Researcher: The surface this nanobody covers is mostly helical, with exposed leucines and valines among charged residues. It belongs to a TfoX C-terminal domain-containing protein from Shewanella.

The target is: MNVDKLPGLGPKSTLWLNKIDIVTKDDLEKVGPVLTMIRLEREGFNPGLNMLYALVGAVEGIHWQEVARSRKAELVLALDSARELDKLS

The starting nanobody is: QVQLQESGGGLVQPGGSLRLSCAASGFTSNVVLMSWVRQAPGEGREWVSYIIWTLAETYYADSVKGRFTIARDNVKNTLYLLMDSLKSDDTAVYYCARQGGRRVSGGGYALYFVWGQGTQVTVSS

The predicted pose of the binder on its target:
Amino acid sequence: MNVDKLPGLGPKSTLWLNKIDIVTKDDLEKVGPVLTMIRLEREGFNPGLNMLYALVGAVEGIHWQEVARSRKAELVLALDSARELDKLS
Amino acid sequence: QVQLQESGGGLVQPGGSLRLSCAASGFTSNVVLMSWVRQAPGEGREWVSYIIWTLAETYYADSVKGRFTIARDNVKNTLYLLMDSLKSDDTAVYYCARQGGRRVSGGGYALYFVWGQGTQVTVSS
């Protein structure tokens, strides 16, 4: 299934994902939502937290609003942690 | 206070396998991320794989994807790196790193790293 068919991912999100060679849901699952955010940032995009919620929701089959409501603090910390590790490389 | 100790490194032939272990001891609360980071001679550090603890999500650098597997054992407080199909380019010191987070006044987080001493992996014929 192409990412443009996943709930919560619109034309802008699809364009950004395709630029980093994420075309299908399988591609997104293999990379994972957090590393996908890191790669988008390295590509020069400025994805916001709603993008992270949408990526998690697309992988897990959950509405992005539910992800934001129940998992925001966890995901923000995870993303910040991954950013710090990425700076080491 | 957490201390990390790596083990399982050694000399192997190309195509060989190794399992690295990272034992965590001491106070282990507030873990956010654990990782394997390697440093080849004369080069900078390169993250290899990490696990986001609370999400149980694993991530791999493209250079090792499909060949390496990160795993955890919560009972033993141990992180593993299973390395298959080893290449000479994998020769490096491999460090275990633990990243924790603590809330600070003002609503933000202070992130901090703890590093192990490293274990040498040498892939040579």

Modeller: The structures are computer-generated and the binding effects are predicted by scoring them, so neither is measured. Numbering runs sequentially along each chain, without an antibody scheme.

Researcher: What does the nanobody mutation L33Y do in CDR1?

Modeller: Predicted affinity is far lower than for the start. L33 rests against target S81 and L85, while the mutant cannot be placed reliably. Tyrosine may be too bulky there.

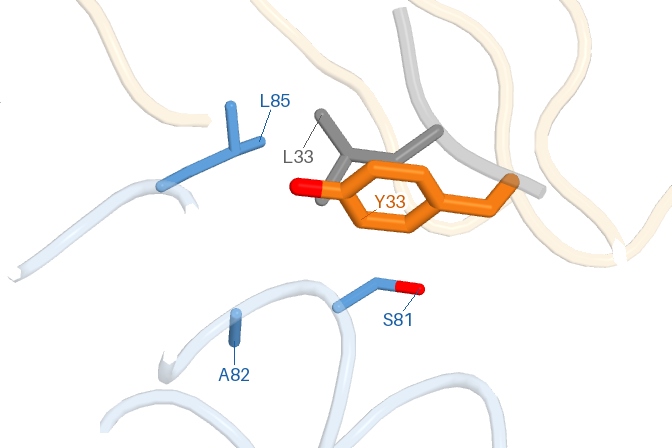
L33Y beside target S81, A82 and L85, with the old side chain gray, the new one orange and target residues blue. Each close-up shows one of several predicted models, with close polar atoms joined by dashes; only those that persist from model to model count as bonds in the text.

Researcher: And Y50D in CDR2?

Modeller: Predicted affinity decreases sharply. Y50 covers target A82 and L85, and with aspartate the binding arrangement is uncertain. A short, charged group probably suits that nonpolar patch poorly.

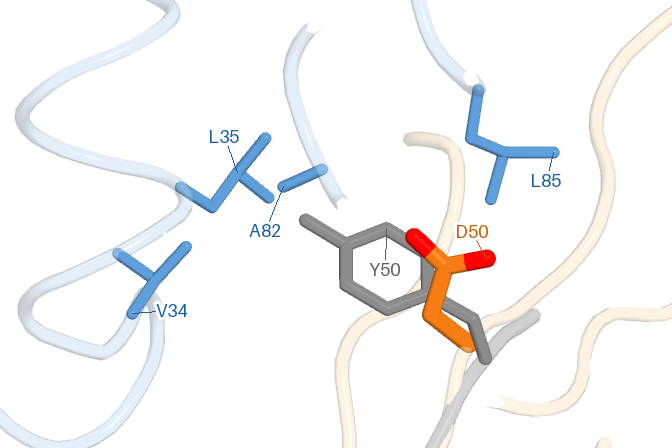
Y50D overlaid on the earlier pose, with target V34, L35, A82 and L85.

Researcher: What about L55G, in the same loop?

Modeller: It is far inferior by the score. L55 lies against target E74 and L75, whereas the mutant has no dependable placement. Glycine removes the side chain and may also loosen the loop.

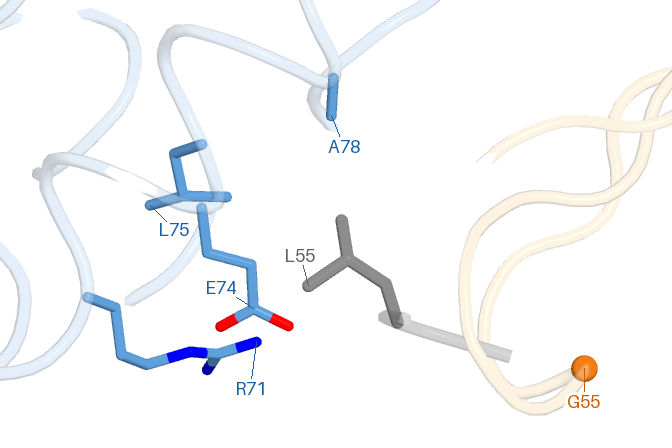
L55G overlaid on the earlier pose, with target R71, E74, L75 and A78.

Researcher: How does S35L in CDR1 fare?

Modeller: Predicted affinity is lower. The small serine already reaches target L85, so leucine may crowd it, though the mutant's geometry is uncertain.

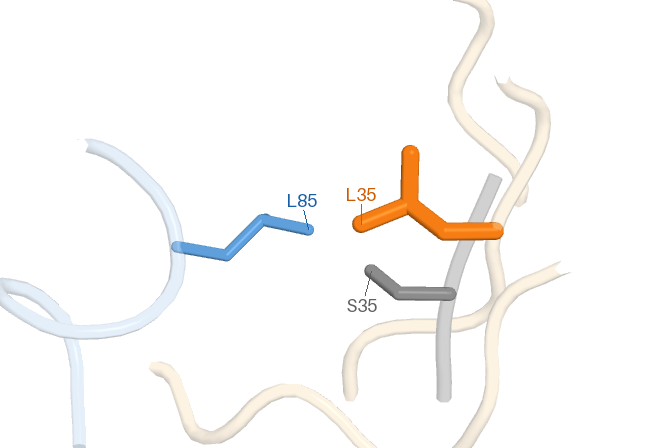
S35L beside target L85.

Researcher: What happens with L33F/Y59F?

Modeller: Predicted affinity decreases, and no clear binding arrangement emerges. Binder L33 meets target S81 and L85, while Y59 in CDR2 covers target V31, G32, V34 and L35 and hydrogen-bonds to the V34 backbone. Added bulk at 33 or the missing hydroxyl at 59 could be responsible.

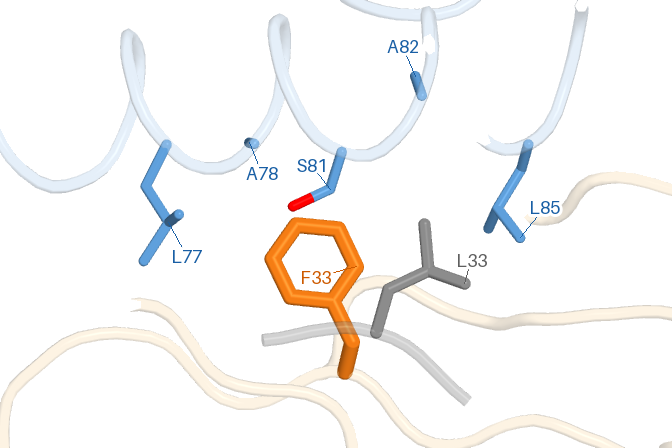
L33F with target L77, A78, S81, A82 and L85.

Researcher: And F113V in CDR3?

Modeller: Predicted affinity is essentially unchanged, so the start remains the running best. F113 touches target L85 and valine makes no lasting contact, which suggests that this contact matters little in the starting design.

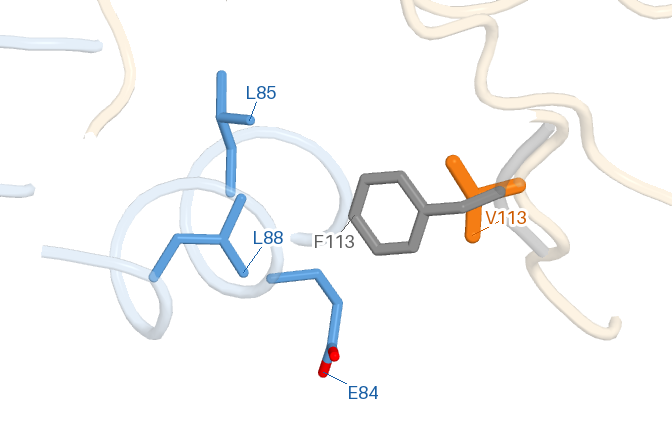
F113V near target E84, L85 and L88.

Researcher: What does Q99I, also in CDR3, do?

Modeller: Predicted affinity increases, making this mutant the running best. Glutamine touches and hydrogen-bonds to target S81, whereas isoleucine leans on target L85. Nonpolar packing plausibly outweighs losing both that bond and binder Y59's contact with target L35.

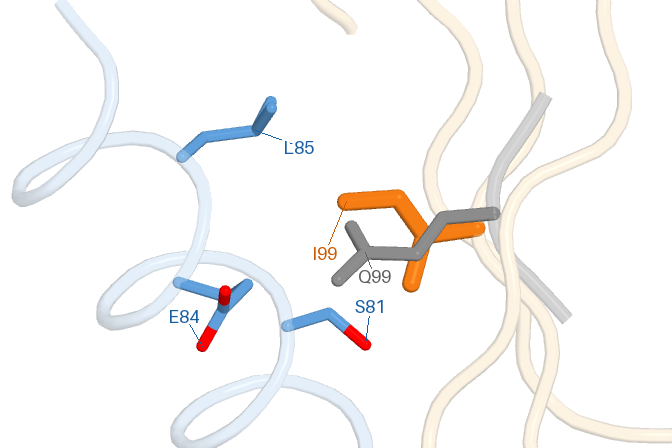
Q99I with target S81, E84 and L85.

Researcher: What about T54S/A110K?

Modeller: Predicted affinity is higher, and both mutations join Q99I in the running best. In CDR2, T54's hydrogen bond to target E74 gives way to a glancing contact, while CDR3 position 110 has no stable contact before or after.

Elsewhere, binder S35, W47 and Y50 gain contacts with target L85, L35 and A82, respectively, and binder Y50, L55 and E57 lose those with target L35, L75 and G32. The interface may settle differently, but neither mutation can be credited alone.

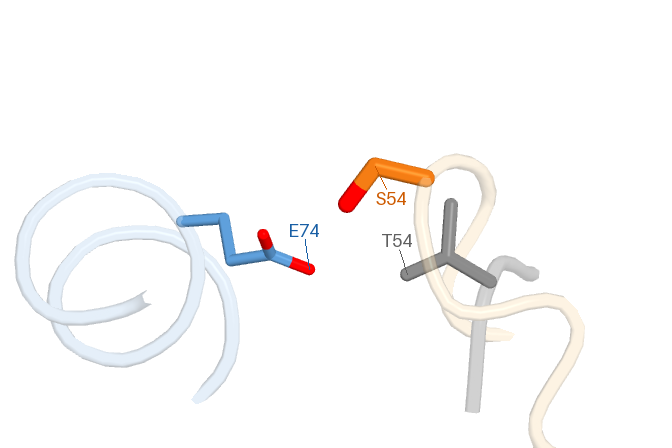
T54S beside target E74.

Researcher: How does L111D in CDR3 compare?

Modeller: It is far inferior to the running best by the score. L111 sits against target D80 and S81, and the mutant has no reliable placement. Aspartate probably sacrifices packing and repels D80.

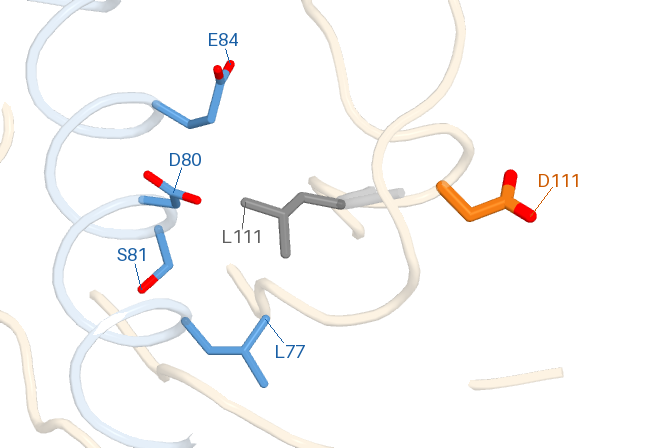
L111D overlaid on the earlier pose, with target L77, D80, S81 and E84.

Researcher: And S35L on this background?

Modeller: Predicted affinity is much lower. Leucine still touches target L85, but binder V32 and Y50 lose contact with target S81 and A82, and binder Y59 loses its bond to the target V34 backbone. The larger side chain may wedge the surfaces apart.

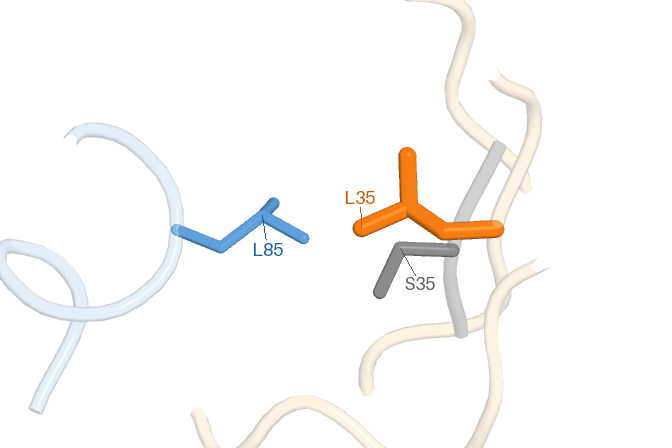
S35L with target L85.

Researcher: What comes of S54T/L55V?

Modeller: Predicted affinity decreases. Threonine regains the hydrogen bond to target E74, but valine only grazes target R71 and E74, where leucine rests against E74. Binder V32 also loses target S81. The restored bond seems insufficient to offset poorer packing, although the two effects are not separated.

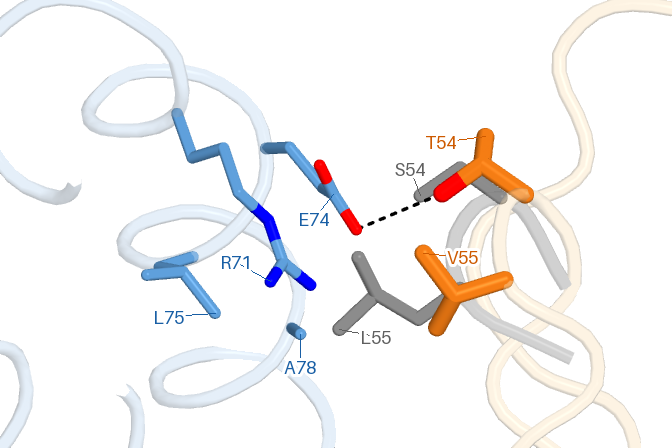
S54T/L55V with target R71, E74, L75 and A78.

Researcher: What about L111H?

Modeller: This mutant is inferior by the score. Histidine keeps leucine's contacts with target D80 and S81, reaches E84 and hydrogen-bonds to S81. Binder L33 and I99 also gain contacts with target A82 and L85. However, binder Y109 loses its packing and hydrogen bond with target D80, which may outweigh those gains.

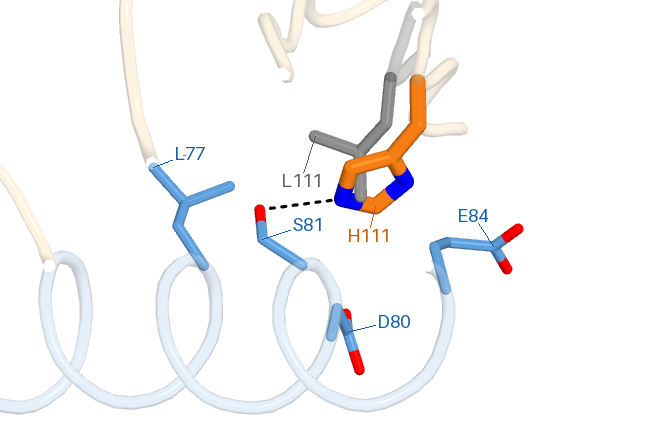
L111H with target L77, D80, S81 and E84.

Researcher: And L111R?

Modeller: Predicted affinity decreases greatly. Arginine trades leucine's packing for a salt bridge to target D80, while binder Y109 loses its hold on D80 and binder V32 leaves target S81. Together with aspartate and histidine, this suggests that nonpolar packing suits the position better than polar interactions.

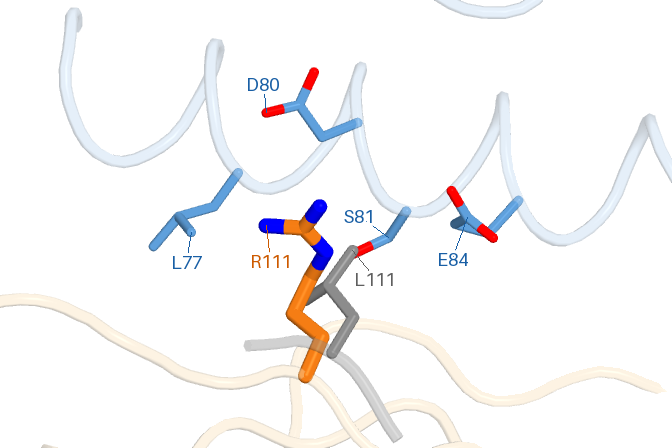
L111R with target L77, D80, S81 and E84.

Researcher: How does F113I fare?

Modeller: Predicted affinity is lower. In the running best, F113 spans target E84, L85 and L88, and isoleucine holds none of them. The ring's broader contact here may explain why replacing it now has a cost, whereas valine is tolerated in the start.

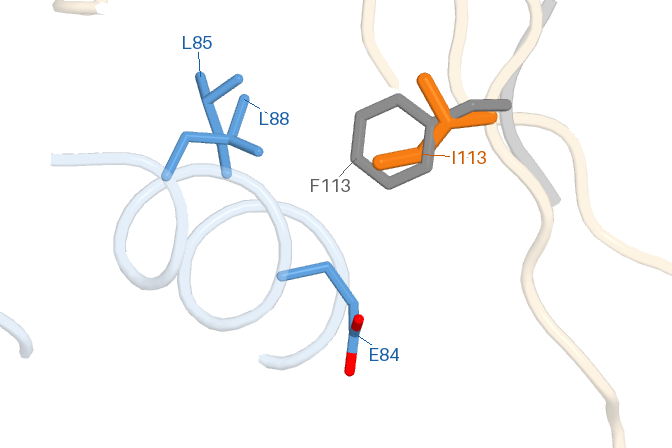
F113I near target E84, L85 and L88.

Researcher: What does Y50L do?

Modeller: By the score, it is far inferior. Tyrosine covers target A82 and L85, but leucine only brushes L85, and binder F113 loses target L88. Being nonpolar is apparently insufficient without the ring's reach.

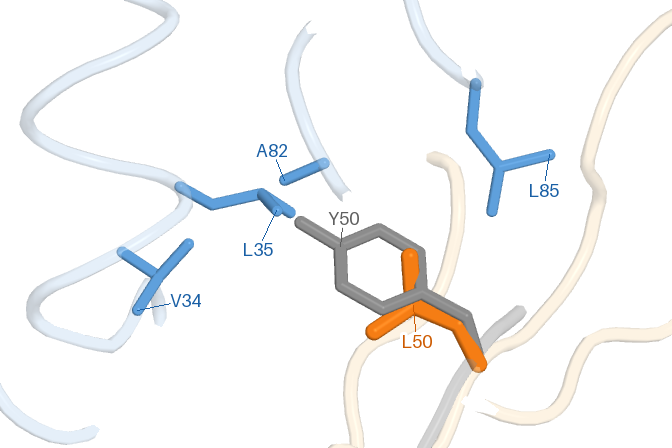
Y50L with target V34, L35, A82 and L85.

Researcher: And L33Q?

Modeller: Predicted affinity is far lower, with no trustworthy binding arrangement. Glutamine puts a polar amide where leucine meets target S81 and L85. Given the tyrosine result, both size and nonpolar character probably matter.

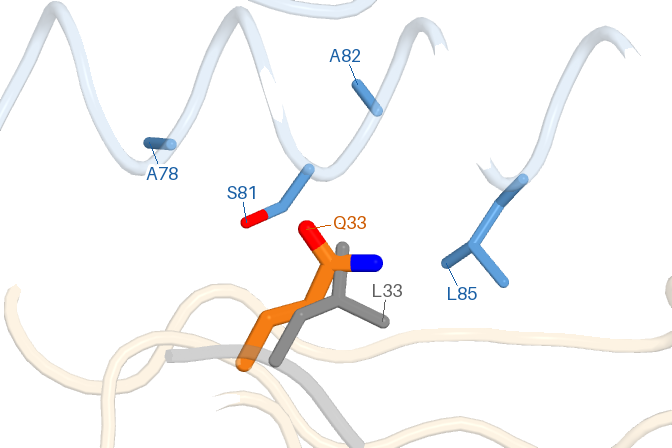
L33Q with target A78, S81, A82 and L85.

Researcher: What happens with S35F/L55R?

Modeller: Predicted affinity decreases steeply. Binder S35 and L55 touch target L85 and E74, respectively, but the mutant's contacts are uncertain. Crowding at 35 would fit both S35L results, though arginine may contribute too.

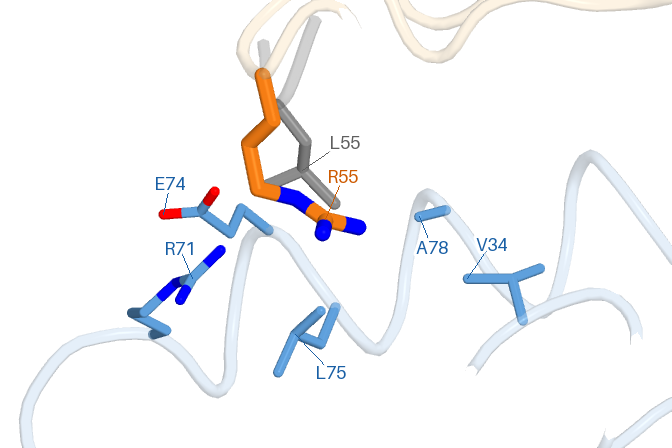
L55R overlaid on the earlier pose, with target V34, R71, E74, L75 and A78.

Researcher: How does F113R compare?

Modeller: Predicted affinity is much lower. Phenylalanine lies across target E84, L85 and L88, while the mutant cannot be positioned with confidence. Arginine could in principle pair with E84, but putting a charge beside two leucines probably costs more than that offers.

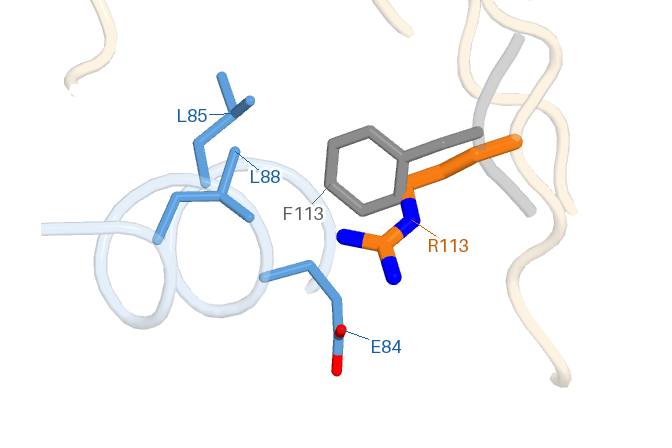
F113R near target E84, L85 and L88.

Researcher: What about G101A in CDR3?

Modeller: Predicted affinity increases, and the mutation is kept. Glycine has no stable target contact, while alanine just brushes target L77, and binder Y109 stops packing against target D80. These contacts hardly explain the gain, though alanine might steady the loop.

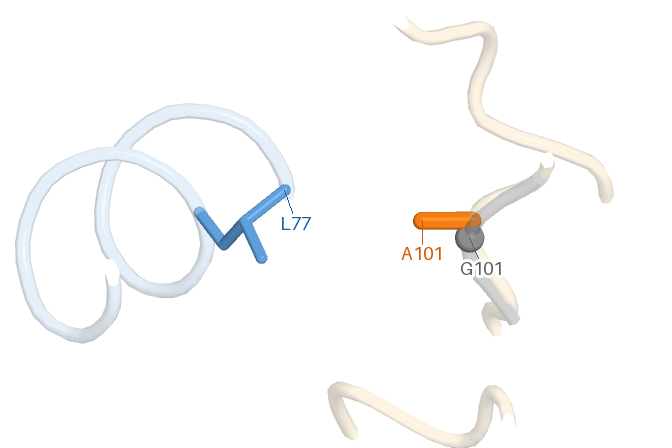
G101A beside target L77.

Researcher: Which design is best overall?

Modeller: The one carrying T54S/Q99I/G101A/A110K, whose predicted affinity is far higher than the start's and whose interface is modelled with confidence.

Its sequence is: QVQLQESGGGLVQPGGSLRLSCAASGFTSNVVLMSWVRQAPGEGREWVSYIIWSLAETYYADSVKGRFTIARDNVKNTLYLLMDSLKSDDTAVYYCARIGARRVSGGGYKLYFVWGQGTQVTVSS

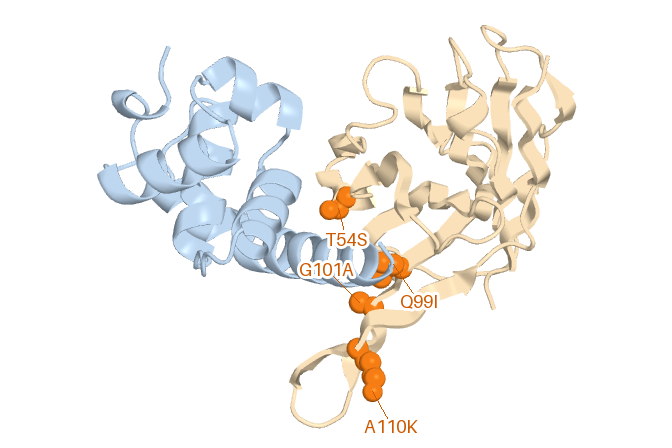
The whole final complex, with the target pale blue, the binder pale orange and the side chains that differ from the start as orange spheres.

Researcher: What does this target want from a binder?

Modeller: The predictions favor close, largely nonpolar packing along the target helix from L77 to L88, especially around S81 and L85. On the binder, that means leucine at 33 and 111, isoleucine at 99, a small residue at 35, and aromatic rings at 50 and, in the improved background, 113. Leucine at 55 is preferred beside target E74, as is alanine over glycine at 101, while S54 and K110 are supported only as a pair.

Around this core, binder W47 and Y59 cover target L35, binder S54 and Y109 hydrogen-bond to target E74 and D80 in the final model, and binder D62 forms a salt bridge with target R39, though no mutant isolates these contributions. The predictions argue against extra bulk at 33 or 35, shorter side chains at 50 or 55, and polar or charged replacements at 33, 50, 111 or 113, even where they offer a new hydrogen bond or salt bridge.